Substitutions in an antibody Fv against ribosomal protein eL20

The target is eL20, a protein of the archaeal large ribosomal subunit. The site spans a lysine-rich loop, an arginine-bearing loop, exposed strands and one face of a helix.

Target sequence: MGVKGDKMKVYRIAGLYSPKGKKWYKFSKDVVADDESAAIEKVYSIIGSKYGIKRRLVDIKAIQEIKPEESNDPMVKYLTSGGNE

Starting Fv: VH: EVQLQESGPSLVKPSQTLSLTCSVTGDSVTEFFWSWIRKFPGNKLEYMGYIKGDGSTDYHPSLKSRISITRDTSKNQYYLQLNSVTTEDTATYYCARLTDGYWGQGTSVTVSS VL: DIVLTQSPATLSVTPGDSVSLSCRASQSVGILLHWYQQKSHESPRLLIKYATSLMSGIPSRFSGSGSGTDFTLSINSVETEDFGMYFCQQSTFSSTTFGGGTKLEIK

All structures and binding outcomes here are computed rather than measured. Numbering runs sequentially along each chain, not by an antibody scheme, and binder residues are labelled VH or VL. Each trial is built on, and compared with, the best design so far, the parent sequence.

In the first trial, VH T99R with VL I31F and L32F seems strongly unfavorable to predicted binding. In the parent sequence, VH T99 rests on target D59, VL I31 on the helix at target E36, S37 and I40, and VL L32 on target I60 through I63. The variant has no reliable pose, so crowding by the larger side chains is only a guess.

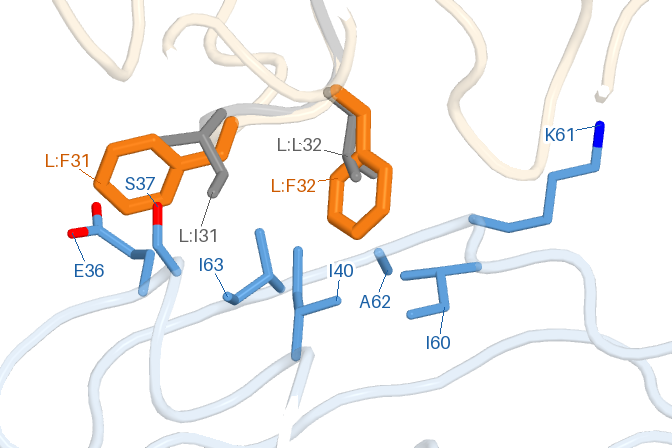
VL L32F and I31F are laid onto the parent pose near target I40 and I60 through I63, with old side chains gray, new ones orange and target residues blue. Only one of the repeated predictions is pictured each time, with dashes for its possible hydrogen bonds; some don't hold up in repeat predictions, and the text doesn't count them.

Predicted binding by the variant with VH F33H, VL Y50I and VL F93Y trails far behind that of the parent sequence. VH F33 originally meets target L16 and W24, VL Y50 meets target I40 and hydrogen-bonds to Y44, and VL F93 covers target A14, K61 and A62. No convincing complex forms, and the blame cannot be divided.

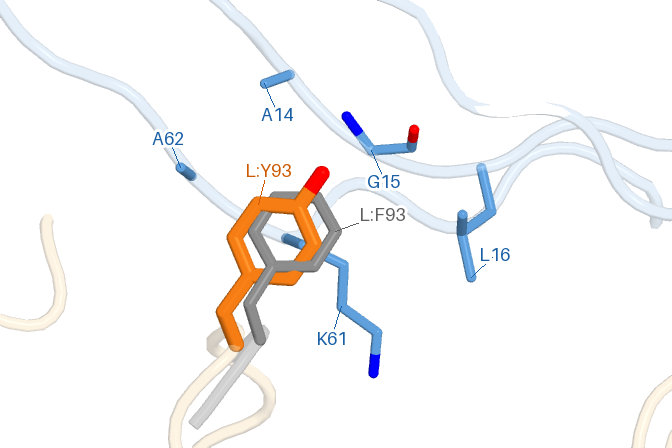
VL F93Y is shown beside target A14, K61 and A62.

Swap in VH F33K alone and the Fv ends up a stronger predicted binder. This CDR-H1 lysine gives up target L16 but still lies against W24 and adds a salt bridge to D59. That pairing apparently outweighs the like charge of nearby target K61 and a lost contact between VL L32 and target I63. The substitution is carried forward.

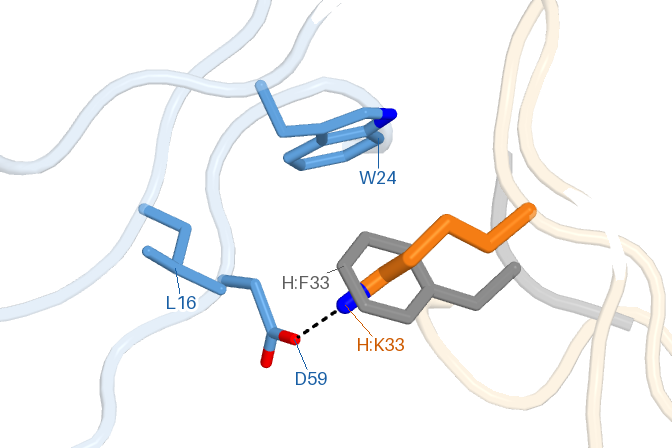
VH F33K is shown with target L16, W24 and D59.

The modelled outcome of VH T30D and E31I with VL T52S is a greatly destabilized complex. Beforehand, VH T30 grazes target G21 and K22, VH E31 rests on target G21, and VL T52 hydrogen-bonds to target S37. The new contacts are too uncertain to interpret.

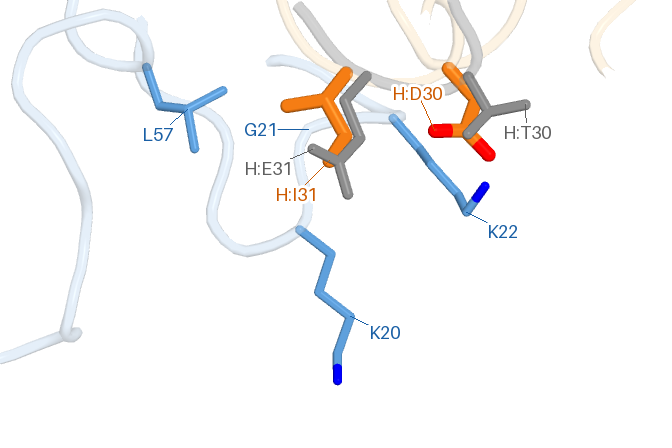
VH E31I and T30D are laid onto the parent pose near target K20, G21 and K22.

Grafting only VH E31T onto the parent sequence greatly loosens its predicted grip, leaving no dependable pose. The glutamate's contact with target G21 hardly explains this. Perhaps CDR-H1 benefits from a negative charge near the lysine-rich loop.

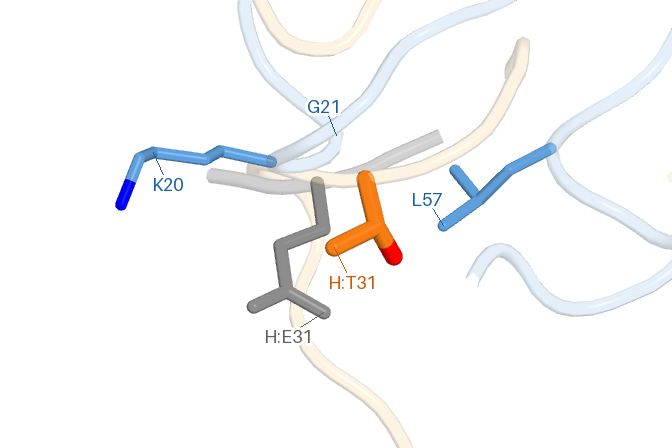
VH E31T is laid onto the parent pose beside target K20, G21 and L57.

It seems that VH D54H, in CDR-H2, is unfavorable to predicted binding. Histidine keeps the backbone hydrogen bond to target K22 and the packing against K22 and K23, while VL I31 and L32 even gain target I63. The likely cost is removing an acid beside two lysines.

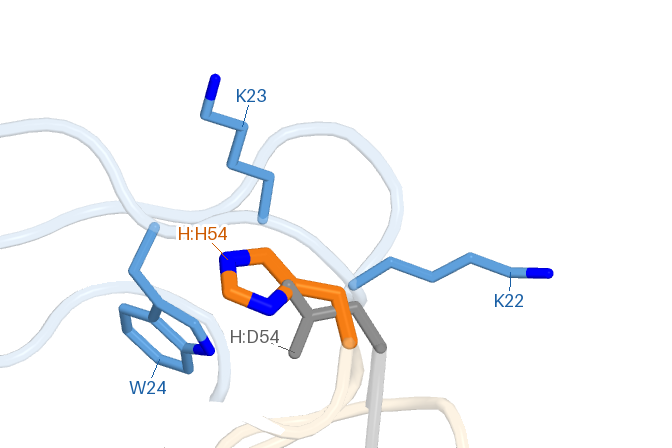
VH D54H is shown with target K22, K23 and W24.

Computed binding by the VH G53A variant falls far short of the parent sequence. The glycine only brushes target G21 and K22, yet one added methyl leaves no credible pose. There may be no room, or CDR-H2 may need a backbone conformation that glycine adopts most easily.

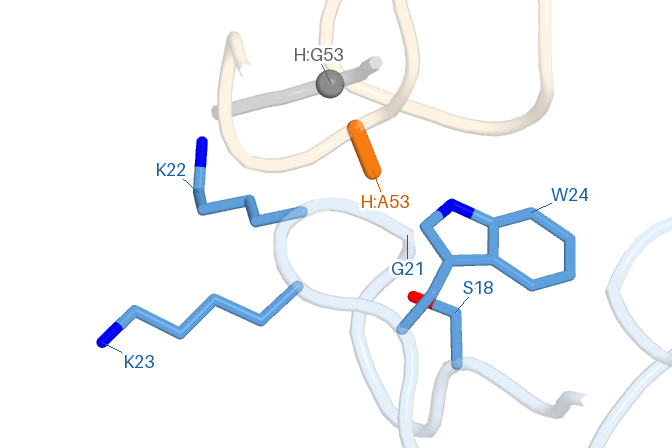
VH G53A is laid onto the parent pose near target G21 through W24.

Swap in VL I31H and the Fv is predicted to bind much more weakly. The CDR-L1 isoleucine lies across target E36, S37 and I40. The variant cannot be placed with confidence, but a polar ring is plausibly a poor partner for target I40.

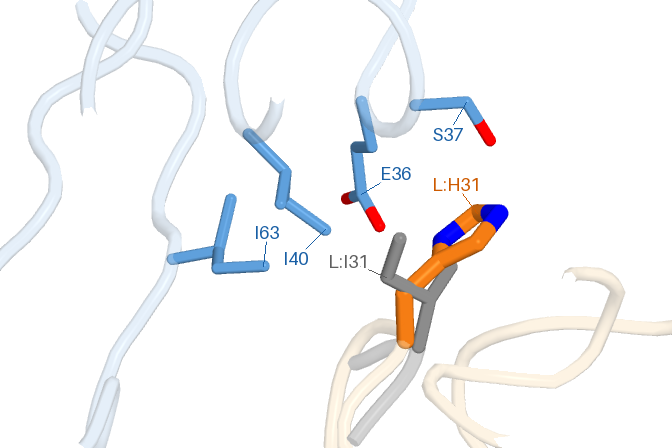
VL I31H is shown with target E36, S37, I40 and I63.

The predicted outcome of VH T30E and T99D with VL L32M is an essentially unchanged complex, so the parent sequence stands. VH E30 gains a salt bridge to target K22 and VL M32 extends to target I63, but VH D99 puts an acid beside target D59. Gains and repulsion may cancel.

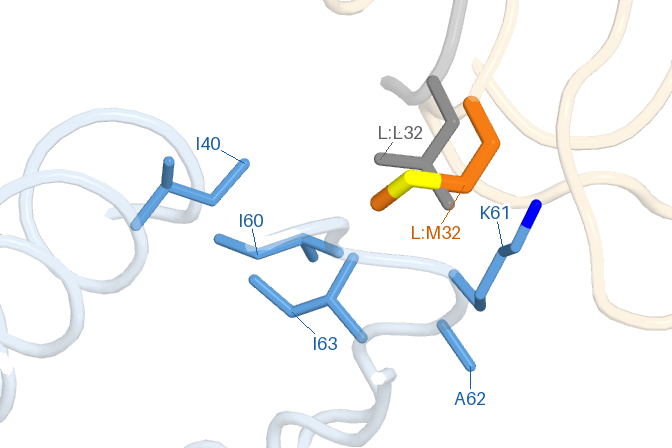
VL L32M is shown against target I40 and I60 through I63.

Grafting VH T99L with VL G30S and T52S onto the parent sequence improves its predicted grip, and all three are kept. The CDR-H3 leucine retains target D59 and adds R56, whose long side chain offers a nonpolar stretch. VL S30 now skims target E36 and I63, VL S52 loses the hydrogen bond to target S37, and VL I31 and L32 both reach target I63. Better packing is a reasonable explanation, though no substitution is isolated.

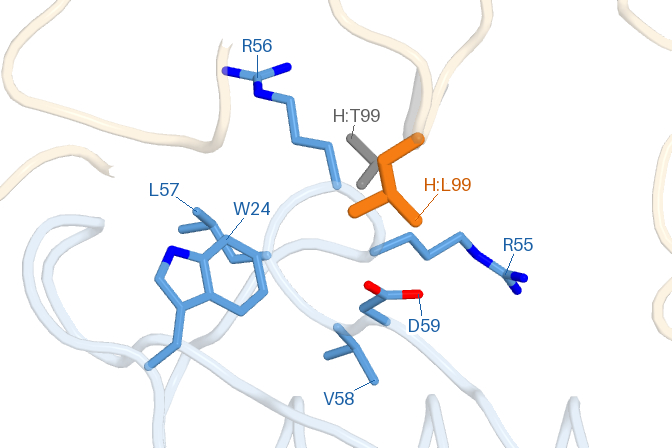
VH T99L is shown with target W24, R56 and D59.

VH L99M with VL I31K and F93D seems highly unfavorable to modelled binding. The methionine adds target W24, but VL K31 holds only target E36, abandoning S37, I40 and I63. VL D93 keeps a backbone hydrogen bond to target K61 while losing the ring's packing on A14, K61 and A62. The lost hydrophobic contact probably dominates.

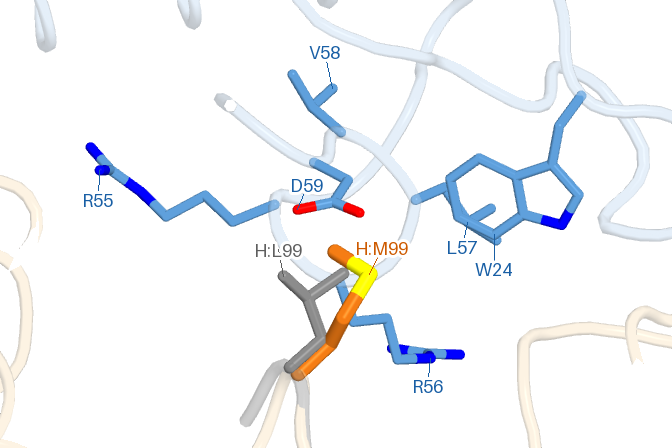
VH L99M is shown among target W24, R56 and D59.

With VH D27L, VL S30Q and VL T92M, expected binding lags far behind the parent sequence. There, VH D27 lightly touches target R56, VL S30 skirts target E36 and I63, and VL T92 makes a backbone hydrogen bond to target K61. With no trustworthy new pose, these modest contacts leave the loss unexplained.

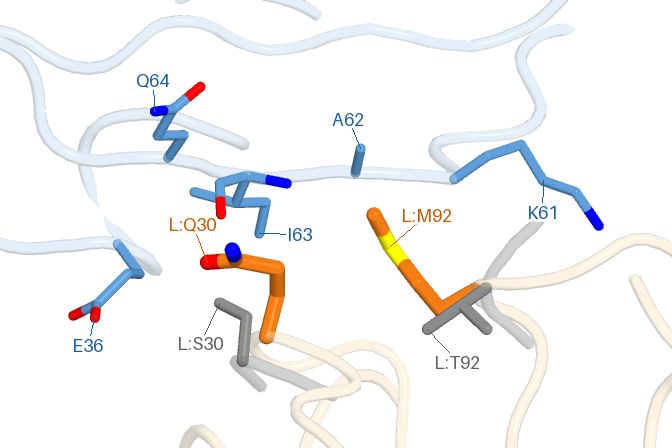
VL S30Q and T92M are laid onto the parent pose near target E36, K61 and I63.

Swap in VH K33Y with VL S30W and T92E and the Fv becomes a far weaker predicted binder, without a settled pose. Tyrosine cannot reproduce the lysine's salt bridge to target D59, which makes it a suspect, although either VL substitution could contribute.

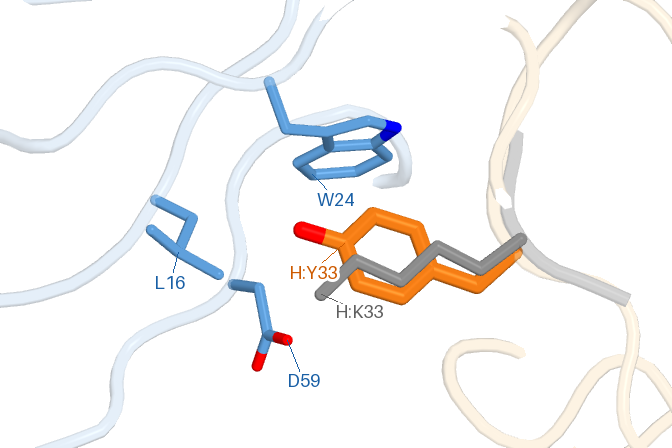
VH K33Y is laid onto the parent pose beside target L16, W24 and D59.

The computed outcome of VH G53K is severe destabilization, again with no reliable pose. Lysine would bring bulk and positive charge toward target K22, but since alanine also fails, losing the glycine is the simpler explanation.

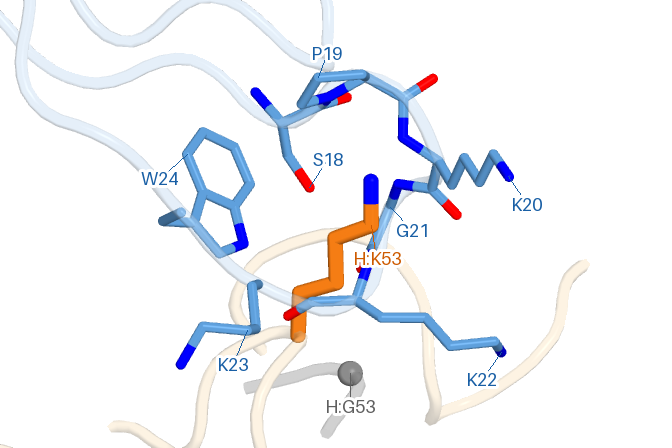
VH G53K is laid onto the parent pose along target S18 through W24.

Grafting on VH F32W with VL I31R and Y50W sharply loosens the predicted grip. VH W32 preserves the phenylalanine's contacts with target G21, R56 and L57. VL R31, like the earlier lysine, retains only target E36. VL W50 still meets target I40 and Y44 but loses the hydrogen bond to Y44, and VL T92 loses its bond to target K61. This suggests the damage lies in VL.

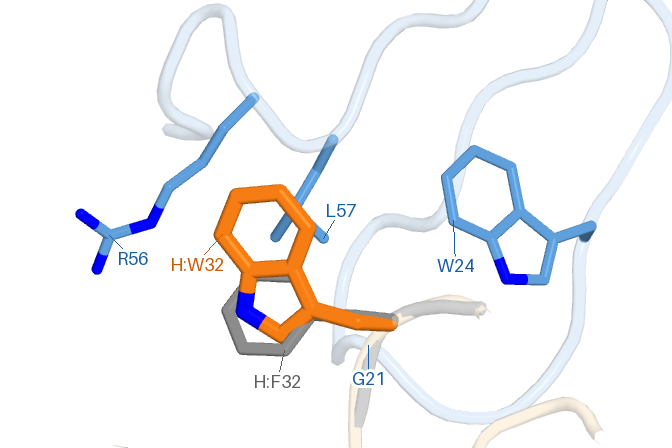
VH F32W is shown with target G21, W24, R56 and L57.

It seems that VH K52M and D54Y with VL S30W are unfavorable to predicted binding. VH M52 stays on target W24, and VL W30 gains packing on target A62 and I63, plus a hydrogen bond to the I63 backbone. VH Y54, however, loses both the negative charge and the backbone bond to target K22, which may outweigh those gains.

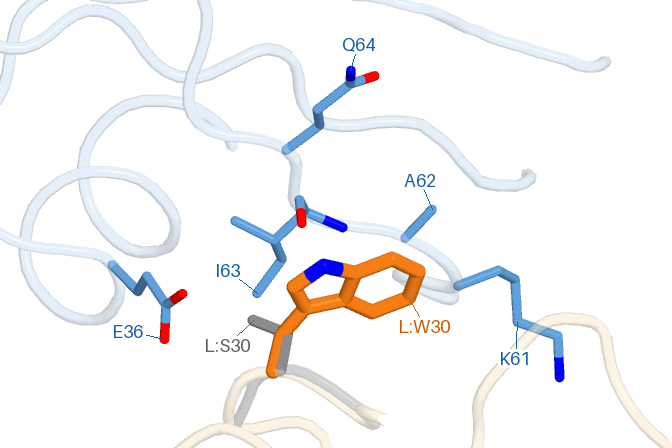
VL S30W is shown beside target E36, A62 and I63.

Modelled binding by the VH F32L, G53H and D100N variant is far below that of the parent sequence, and its placement is uncertain. The original VH F32 lies on target R56 and L57, and VH D100 just reaches target R56. Given the other substitutions at VH G53, losing that glycine could suffice.

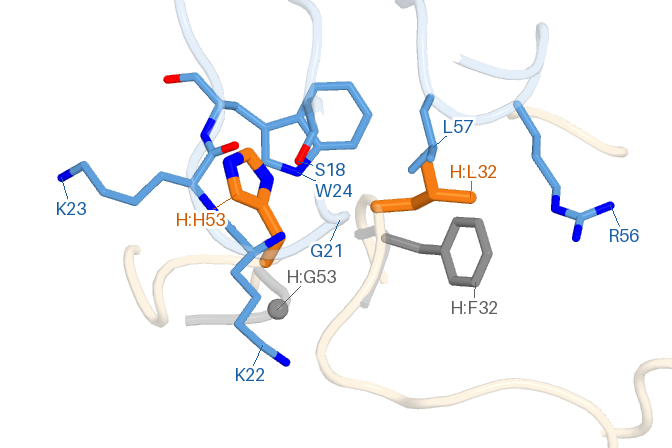
VH F32L and G53H are laid onto the parent pose near target G21, K22, R56 and L57.

Swap in VH T30D, E31T and F32G and the Fv ends up a stronger predicted binder, so all three are kept. VH D30 turns a hydrogen bond to target K22 into a salt bridge, and VH T31 stays on target G21. VH G32 gives up packing on target R56 and L57 but keeps the backbone bond to G21. Meanwhile VH D27 forms a salt bridge with target R56, and VH L99 reaches target W24. VH E31T fares badly alone, so context matters: the new aspartate may replace the lost charge, and glycine may let the loop resettle.

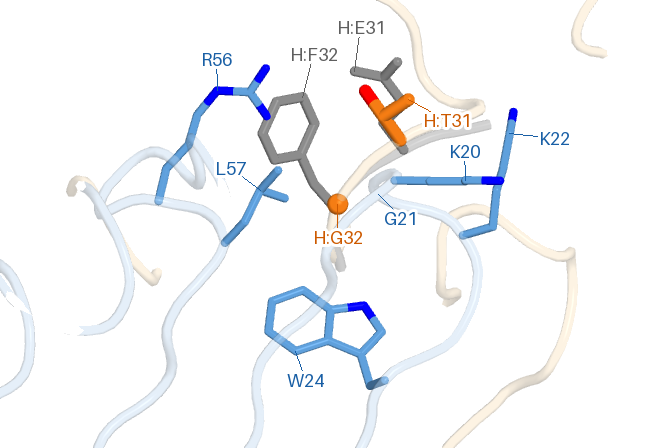
VH F32G and E31T are shown with target G21, K22, R56 and L57.

This last variant is the best overall and is predicted to bind far better than the start, with a confidently modelled interface. It carries VH T30D, E31T, F32G, F33K and T99L, and VL G30S and T52S.

Final Fv: VH: EVQLQESGPSLVKPSQTLSLTCSVTGDSVDTGKWSWIRKFPGNKLEYMGYIKGDGSTDYHPSLKSRISITRDTSKNQYYLQLNSVTTEDTATYYCARLLDGYWGQGTSVTVSS VL: DIVLTQSPATLSVTPGDSVSLSCRASQSVSILLHWYQQKSHESPRLLIKYASSLMSGIPSRFSGSGSGTDFTLSINSVETEDFGMYFCQQSTFSSTTFGGGTKLEIK

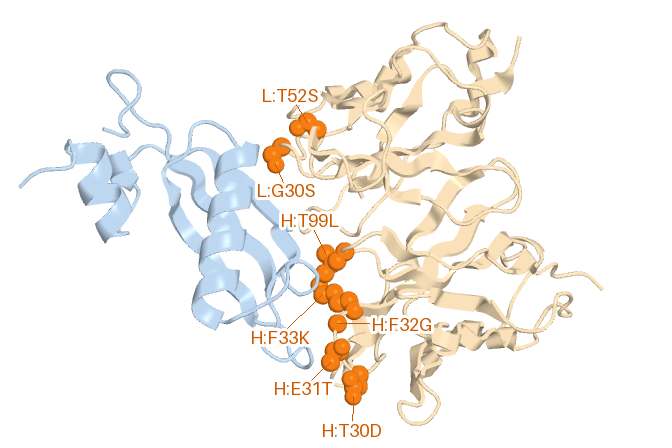
The whole final complex shows the target in pale blue and the Fv in pale orange, with side chains that differ from the start as orange spheres.

On the VH side, the predictions favor matched charges: a lysine at VH 33 for target D59, an acid at VH 27 for target R56, and acids at VH 30 and 54 beside target K22. They also favor glycine at VH 53 and, in the combination tried, leucine at VH 99 against target W24, R56 and D59. VH 32 can make its backbone bond without an aromatic ring.

On the VL side, they favor hydrophobic packing: VL I31 on the helix, VL L32 and F93 on the strands, and VL Y50 with its hydrogen bond to target Y44. They argue against any side chain at VH 53, polar or charged residues at VL 31, and removing an acid near the lysine-rich loop without supplying another.